The target is FlaF, a flagellar biosynthesis regulatory protein from Hyphomicrobiales. Its site is a mostly helical surface where hydrophobic side chains lie among charged ones, and the binder is a nanobody, numbered sequentially along its chain. Every structure and binding outcome here is computed, not measured.

Target: MRSAAQAYKNVSRQTSSPRELEASLLLQAAARLQAVQENWDSDNGARAKLDDALLYNRKLWSVFVGDMADASHPMPRELRQNFLNIGLFVMNHTVTVMSNPQPERLGSLININREIAAGLLGRA

Starting nanobody: QVQLQESGGGLVQPGGSLRLSCTASESNAFVYIMGWYRQISGKERELVARINIGDGSADYSDSVKGRFTITRDNTKNTVYLQMNSLKRGDTAVYYCNAEALGRSRELDIWGQGTQVTVSS

Structure prediction before any mutation:
Amino acid sequence: MRSAAQAYKNVSRQTSSPRELEASLLLQAAARLQAVQENWDSDNGARAKLDDALLYNRKLWSVFVGDMADASHPMPRELRQNFLNIGLFVMNHTVTVMSNPQPERLGSLININREIAAGLLGRA
Amino acid sequence: QVQLQESGGGLVQPGGSLRLSCTASESNAFVYIMGWYRQISGKERELVARINIGDGSADYSDSVKGRFTITRDNTKNTVYLQMNSLKRGDTAVYYCNAEALGRSRELDIWGQGTQVTVSS
């Protein structure tokens, strides 16, 4: 028999919308990038922290891109295409930042994640 | 599909230590939480510890606070549970768990479990 903690965990996930989870993950990835931006010059691990934050964000977006490329996805086609175009920008821009790191180059990734999260939550 | 590979269980004396590890296979799913649950014989499976992969924040059950520590190594897709000051009551099957975002849905992935036995 499953534990009470497991039953509670399963109920919580079943009542959360995928949009709420996706938004929270986007905001978490943005927060990691912002922390790197704000602490750009402050410690010896800065490049490793940058690469980790960028790759975390890129992996998240690769999942979204794969999901949105599926024609059976319930989101309307126009919105799916817009999301796919943004995801391709994120992929390409991540490579650019890793090749030539500058703190201001993180801004577009942070803003994109925040804007998409707001849209998923109906706040846009 | 995400698969979890656990290691590190075994037999240990009271007061001893063990370190469990769990590695998530590379996949098209985004793993965002990993952790450990345990099932003590005759009882329901219960949370032991879990860690947010993104920010490293961790939660512990009251029964293990101060004795167990969960950590992550994102470069290896691995989490570790350091178990110190083990007691006979910690004897259980320990299960690695991962929560992931997959194609338009939440995924809940479980390892096969590893036995930890605390006995003199």

Each variant is made from and compared with the baseline, the best design so far.

What happens to affinity when p.Gly54Ser and p.Glu99Gln are introduced into the binder?

Prediction: Affinity falls. In the baseline, the backbone of Gly54 in CDR2 hydrogen-bonds to target Arg32, and Glu99 in CDR3 forms salt bridges with target Lys9 and Arg13. The variant has no reliable pose. Losing the negative charge may matter, but neither change is tested alone.

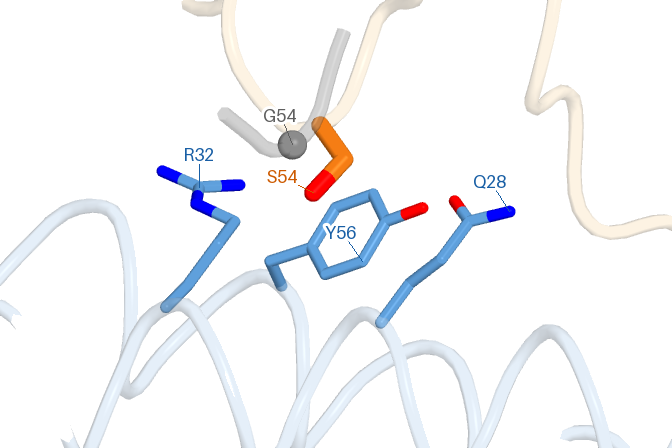
The p.Gly54Ser change near target Gln28, Arg32 and Tyr56, with the old side chain gray, the new one orange and target residues blue. Dashes in these pictures mark polar contacts in a single prediction; the text follows the consensus of the predictions, so the two can differ.

Do p.Ser104Gly and p.Glu106Ala, both in CDR3, improve recognition of the target?

Prediction: Yes, recognition improves. Gly104 keeps the backbone hydrogen bond to target Asp67 without serine's side-chain bond. Ala106 gives up a salt bridge with target Arg13 and only grazes Leu21. The pose shifts, and framework Arg72 pairs with target Asp52, though it also nears the like-charged Arg32. The new fit may outweigh the lost bonds. Both changes enter the baseline.

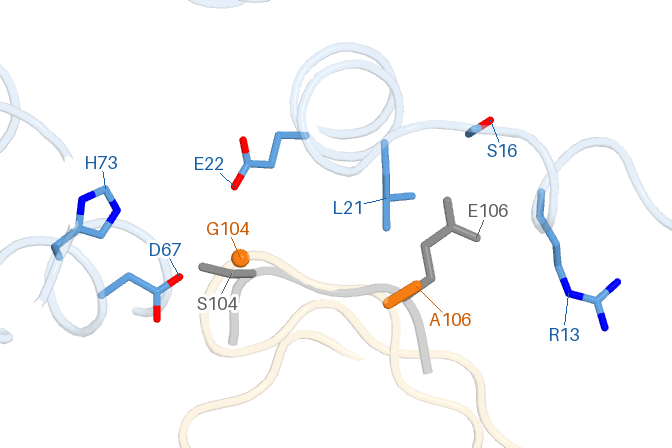
The p.Ser104Gly and p.Glu106Ala changes with target Arg13, Leu21 and Asp67.

Could you tell me whether p.Asn28Leu improves affinity?

Prediction: No, affinity drops. Asn28 in CDR1 lightly touches target Val63 and Asp67, while leucine brushes only Val63. Such faint contacts do little to explain the loss.

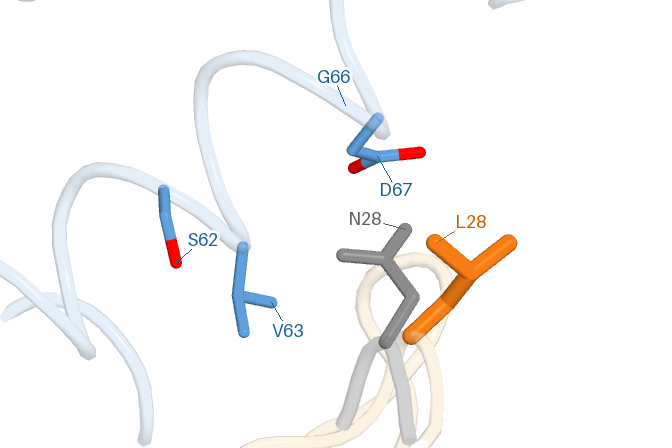
The p.Asn28Leu change near target Val63 and Asp67.

How does affinity respond to p.Tyr32Phe with p.Gly104Ser?

Prediction: Affinity falls sharply. Position 32 in CDR1 loses its hydroxyl but still packs against target Leu21 and Leu25. Restoring Ser104 trades the backbone bond to target Asp67 for a hydrogen bond to His73. Glycine may suit this loop's shape better, but the missing hydroxyl could also contribute.

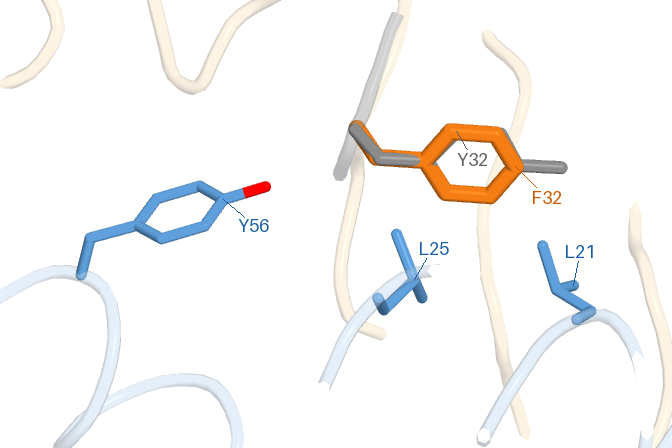
The p.Tyr32Phe change with target Leu21, Leu25 and Tyr56.

Do p.Phe30Ile and p.Tyr32Asn, both in CDR1, confer better recognition?

Prediction: No; recognition is about the same. Ile30 keeps phenylalanine's contacts with target Tyr56, Lys59, Leu60 and Val63 but loses Leu25. Asn32 still meets target Leu21 and Leu25 and adds a hydrogen bond to Gln28. As the pose shifts, binder Glu26 pairs with target Lys59 and the Gly104 backbone bonds to target Arg19, while binder Arg72 loses its salt bridge. Gains and losses seem to cancel, and the baseline stays.

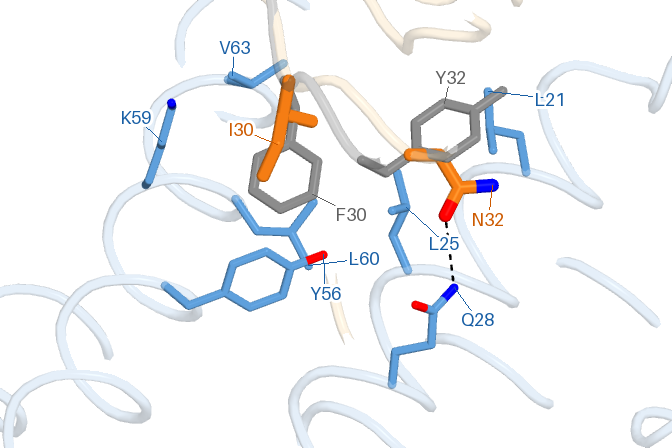
The p.Phe30Ile and p.Tyr32Asn changes with target Leu21, Leu25, Gln28 and Tyr56.

Would you say that p.Gly54Arg with p.Leu101Lys improves affinity?

Prediction: No, affinity drops steeply, and no dependable pose emerges. In the baseline, Gly54 bonds to target Arg32, and Leu101 in CDR3 lies against target Leu21, Glu22, Leu25 and Phe64. Arginine could repel Arg32, and lysine would bring charge into a mostly hydrophobic patch. Either might be responsible.

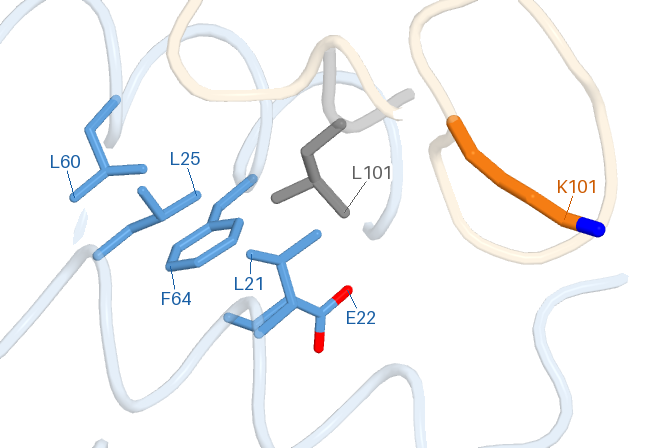
The p.Leu101Lys change among target Leu21, Glu22, Leu25 and Phe64.

What happens to affinity with p.Asn28Arg and p.Glu99Trp?

Prediction: Affinity falls. Arg28 replaces asparagine's light contacts with a hydrogen bond to the backbone of target Gly66. Trp99 loses glutamate's packing and salt bridge with target Arg13 and merely skims Gln14. The lost charge pair plausibly costs more than the new bond returns.

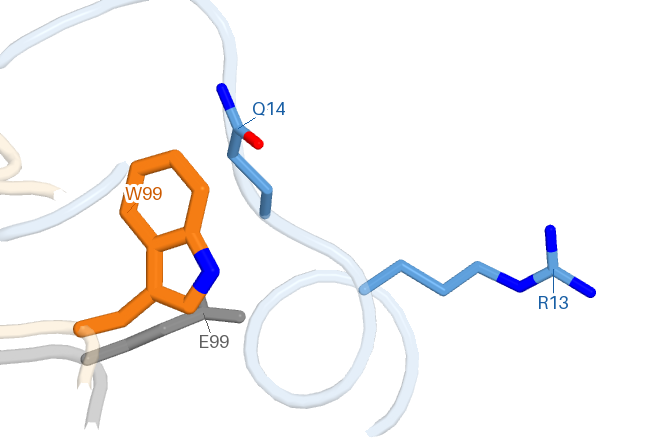
The p.Glu99Trp change near target Arg13 and Gln14.

Is the target better recognized with p.Phe30Tyr and p.Glu99Asp?

Prediction: No, recognition worsens. Tyr30 touches the same target residues as phenylalanine, and binder Ile53 gains packing against target Tyr56. The shorter Asp99 pairs with target Lys9 instead of Arg13. That switch may be costly, as may a hydroxyl in the largely nonpolar surroundings of position 30.

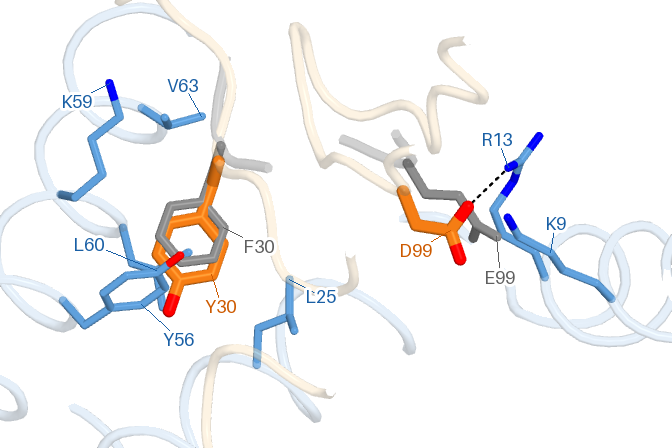
The p.Phe30Tyr and p.Glu99Asp changes with target Lys9, Arg13, Tyr56 and Leu60.

Can you tell me whether p.Phe30Leu with p.Gly54Asn improves affinity?

Prediction: Yes, affinity improves. Leu30 holds on to target Tyr56, Lys59 and Leu60 while releasing Leu25 and Val63. In place of glycine's backbone bond, Asn54 packs against target Arg32 and Tyr56 and hydrogen-bonds to the Gln28 backbone. The pose shifts, bringing binder Ile53 onto target Tyr56 and binder Leu101 onto target Val63. A smaller residue at 30 and a neutral amide at 54 may together seat the loops better. Both are carried forward.

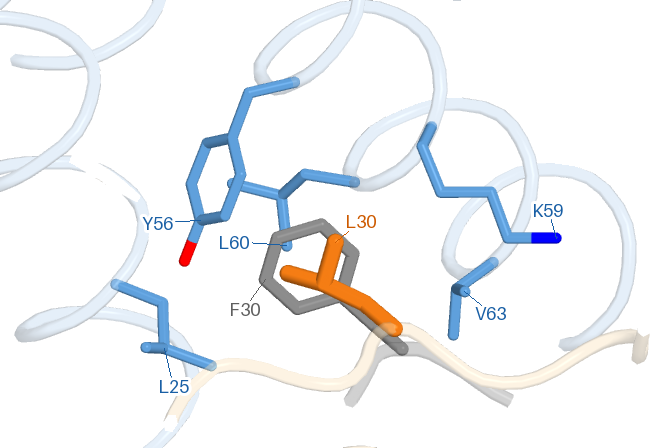
The p.Phe30Leu change with target Leu25, Tyr56, Lys59, Leu60 and Val63.

What does p.Gly102Leu do to affinity?

Prediction: Affinity rises. Like the glycine before it, Leu102 in CDR3 only grazes target Val63. However, binder Glu99 regains its packing and salt bridge with target Arg13, which the latest baseline lacks. Leucine is less flexible than glycine and may act indirectly by steadying the loop. It joins the baseline.

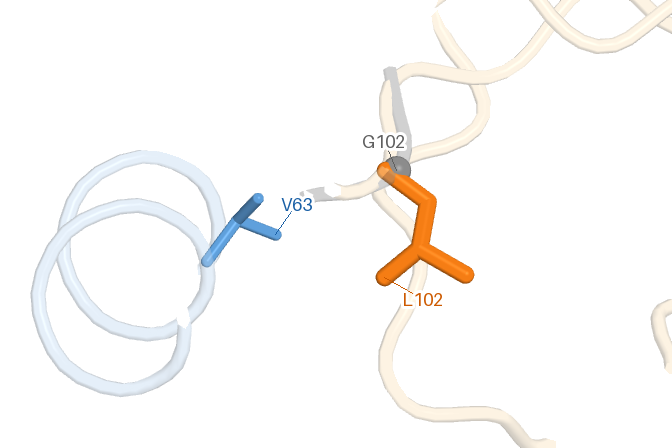
The p.Gly102Leu change beside target Val63.

Does p.Leu30Thr confer improved recognition?

Prediction: No, recognition worsens greatly. Leu30 packs against target Tyr56, Lys59 and Leu60, whereas the threonine variant finds no convincing pose. This shorter, more polar side chain probably fills the space poorly.

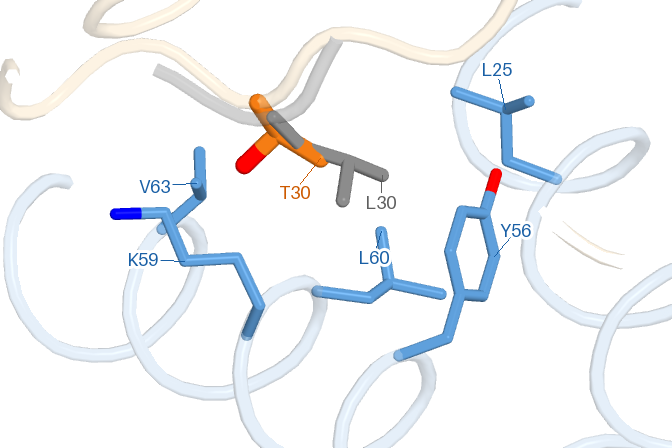
The p.Leu30Thr change, overlaid on the baseline pose, near target Tyr56, Lys59 and Leu60.

Could you say whether p.Leu30Phe improves affinity?

Prediction: No, affinity drops sharply. The ring keeps leucine's partners and adds target Leu25 and Val63, and the Asn54 backbone gains a bond to target Arg32. But binder Ser27 loses its backbone bond to target Lys59, framework Asn74 stops packing against target Asp52, and Leu101 swaps target Val63 for Phe64. Phenylalanine serves in earlier baselines, so its bulk seems to conflict with this particular arrangement.

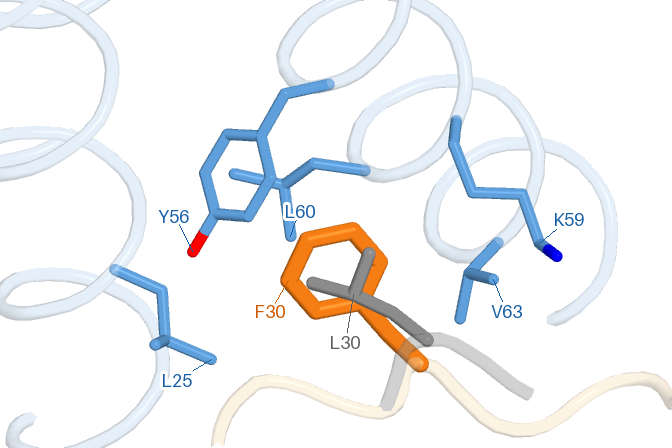
The p.Leu30Phe change with target Leu25, Tyr56, Lys59, Leu60 and Val63.

What happens to affinity when p.Ala29Tyr and p.Tyr32Gly are introduced?

Prediction: Affinity falls steeply, with no reliable pose. In the baseline, Ala29 in CDR1 just reaches target Lys59 and Val63, and Tyr32 covers target Leu21 and Leu25. A ring at 29 may crowd the interface, while glycine at 32 would leave the leucines uncovered.

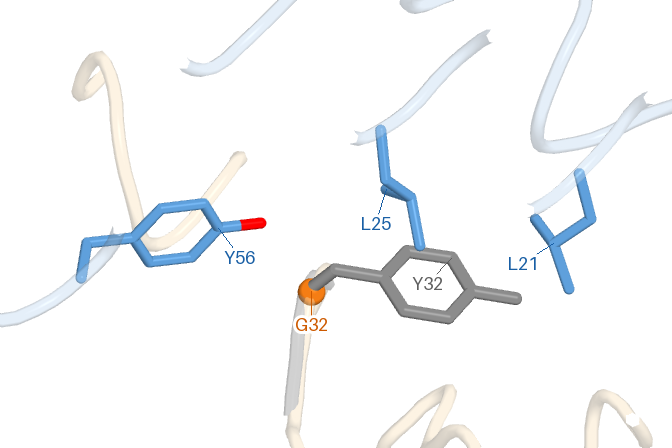
The p.Tyr32Gly change, overlaid on the baseline pose, near target Leu21 and Leu25.

Do p.Leu30Met and p.Asn54Arg improve recognition?

Prediction: No, recognition is much worse, and the pose is uncertain. Flexible methionine replaces the leucine against target Tyr56, Lys59 and Leu60, and arginine replaces the amide bonded to target Gln28. Both Arg54 variants fare badly, consistent with repulsion from target Arg32, but each carries a second change.

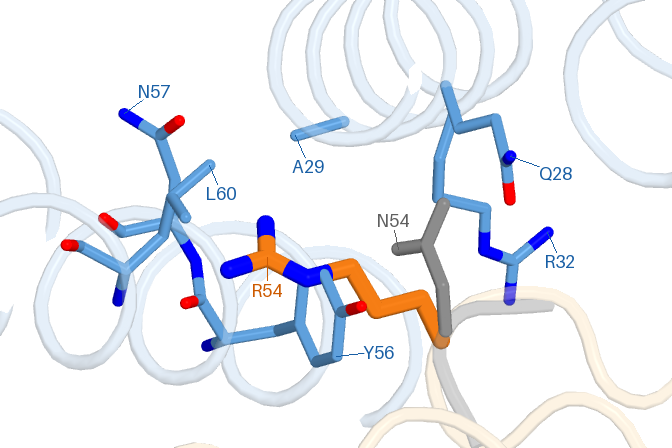
The p.Asn54Arg change, overlaid on the baseline pose, near target Gln28, Arg32 and Tyr56.

Would you tell me whether p.Glu99Asp with p.Arg105Lys improves affinity?

Prediction: No, affinity drops. Asp99 scarcely reaches target Arg13 and loses the salt bridge, although the Asn54 backbone gains a bond to target Arg32. Lys105 in CDR3 grazes target Leu21 just as arginine does. Aspartate's shorter reach is the likelier cause, though it is not isolated.

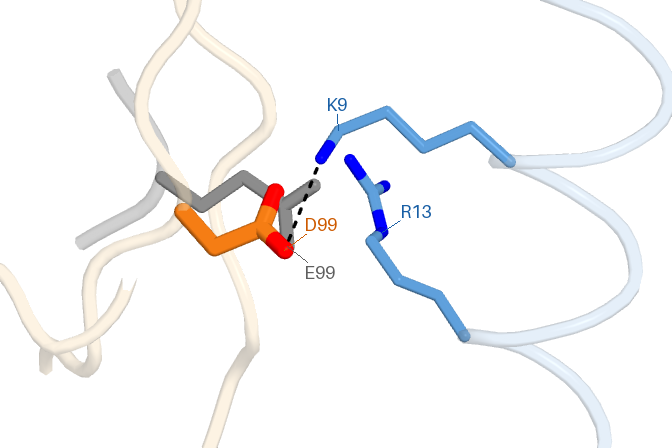
The p.Glu99Asp change near target Lys9 and Arg13.

The best design carries p.Phe30Leu, p.Gly54Asn, p.Gly102Leu, p.Ser104Gly and p.Glu106Ala. It has a confidently modelled interface and is predicted to bind far better than the starting nanobody.

Final nanobody: QVQLQESGGGLVQPGGSLRLSCTASESNALVYIMGWYRQISGKERELVARININDGSADYSDSVKGRFTITRDNTKNTVYLQMNSLKRGDTAVYYCNAEALLRGRALDIWGQGTQVTVSS

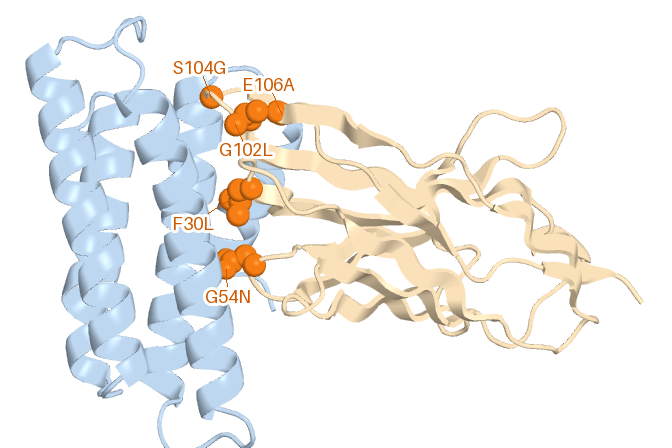
The final complex, with the target pale blue, the binder pale orange and side chains that differ from the start as orange spheres.

Against FlaF, the predictions favor a hydrophobic core: binder Leu30 on target Tyr56, Lys59 and Leu60, with binder Tyr32 and Leu101 over target Leu21 and Leu25. Around it, they favor neutral Asn54 beside target Gln28 and Arg32, and Glu99, long enough to pair with target Arg13. Binder Arg72 and Arg103 add salt bridges to target Asp52 and Asp70. In CDR3, Leu102 helps, apparently indirectly, and Gly104 and Ala106 are favored as a pair.

The predictions disfavor threonine or phenylalanine at binder position 30 in the final setting, and leucine at 28. On the weaker evidence of paired changes, they also argue against positive charge at 54 or 101, glycine at 32, and replacing Glu99.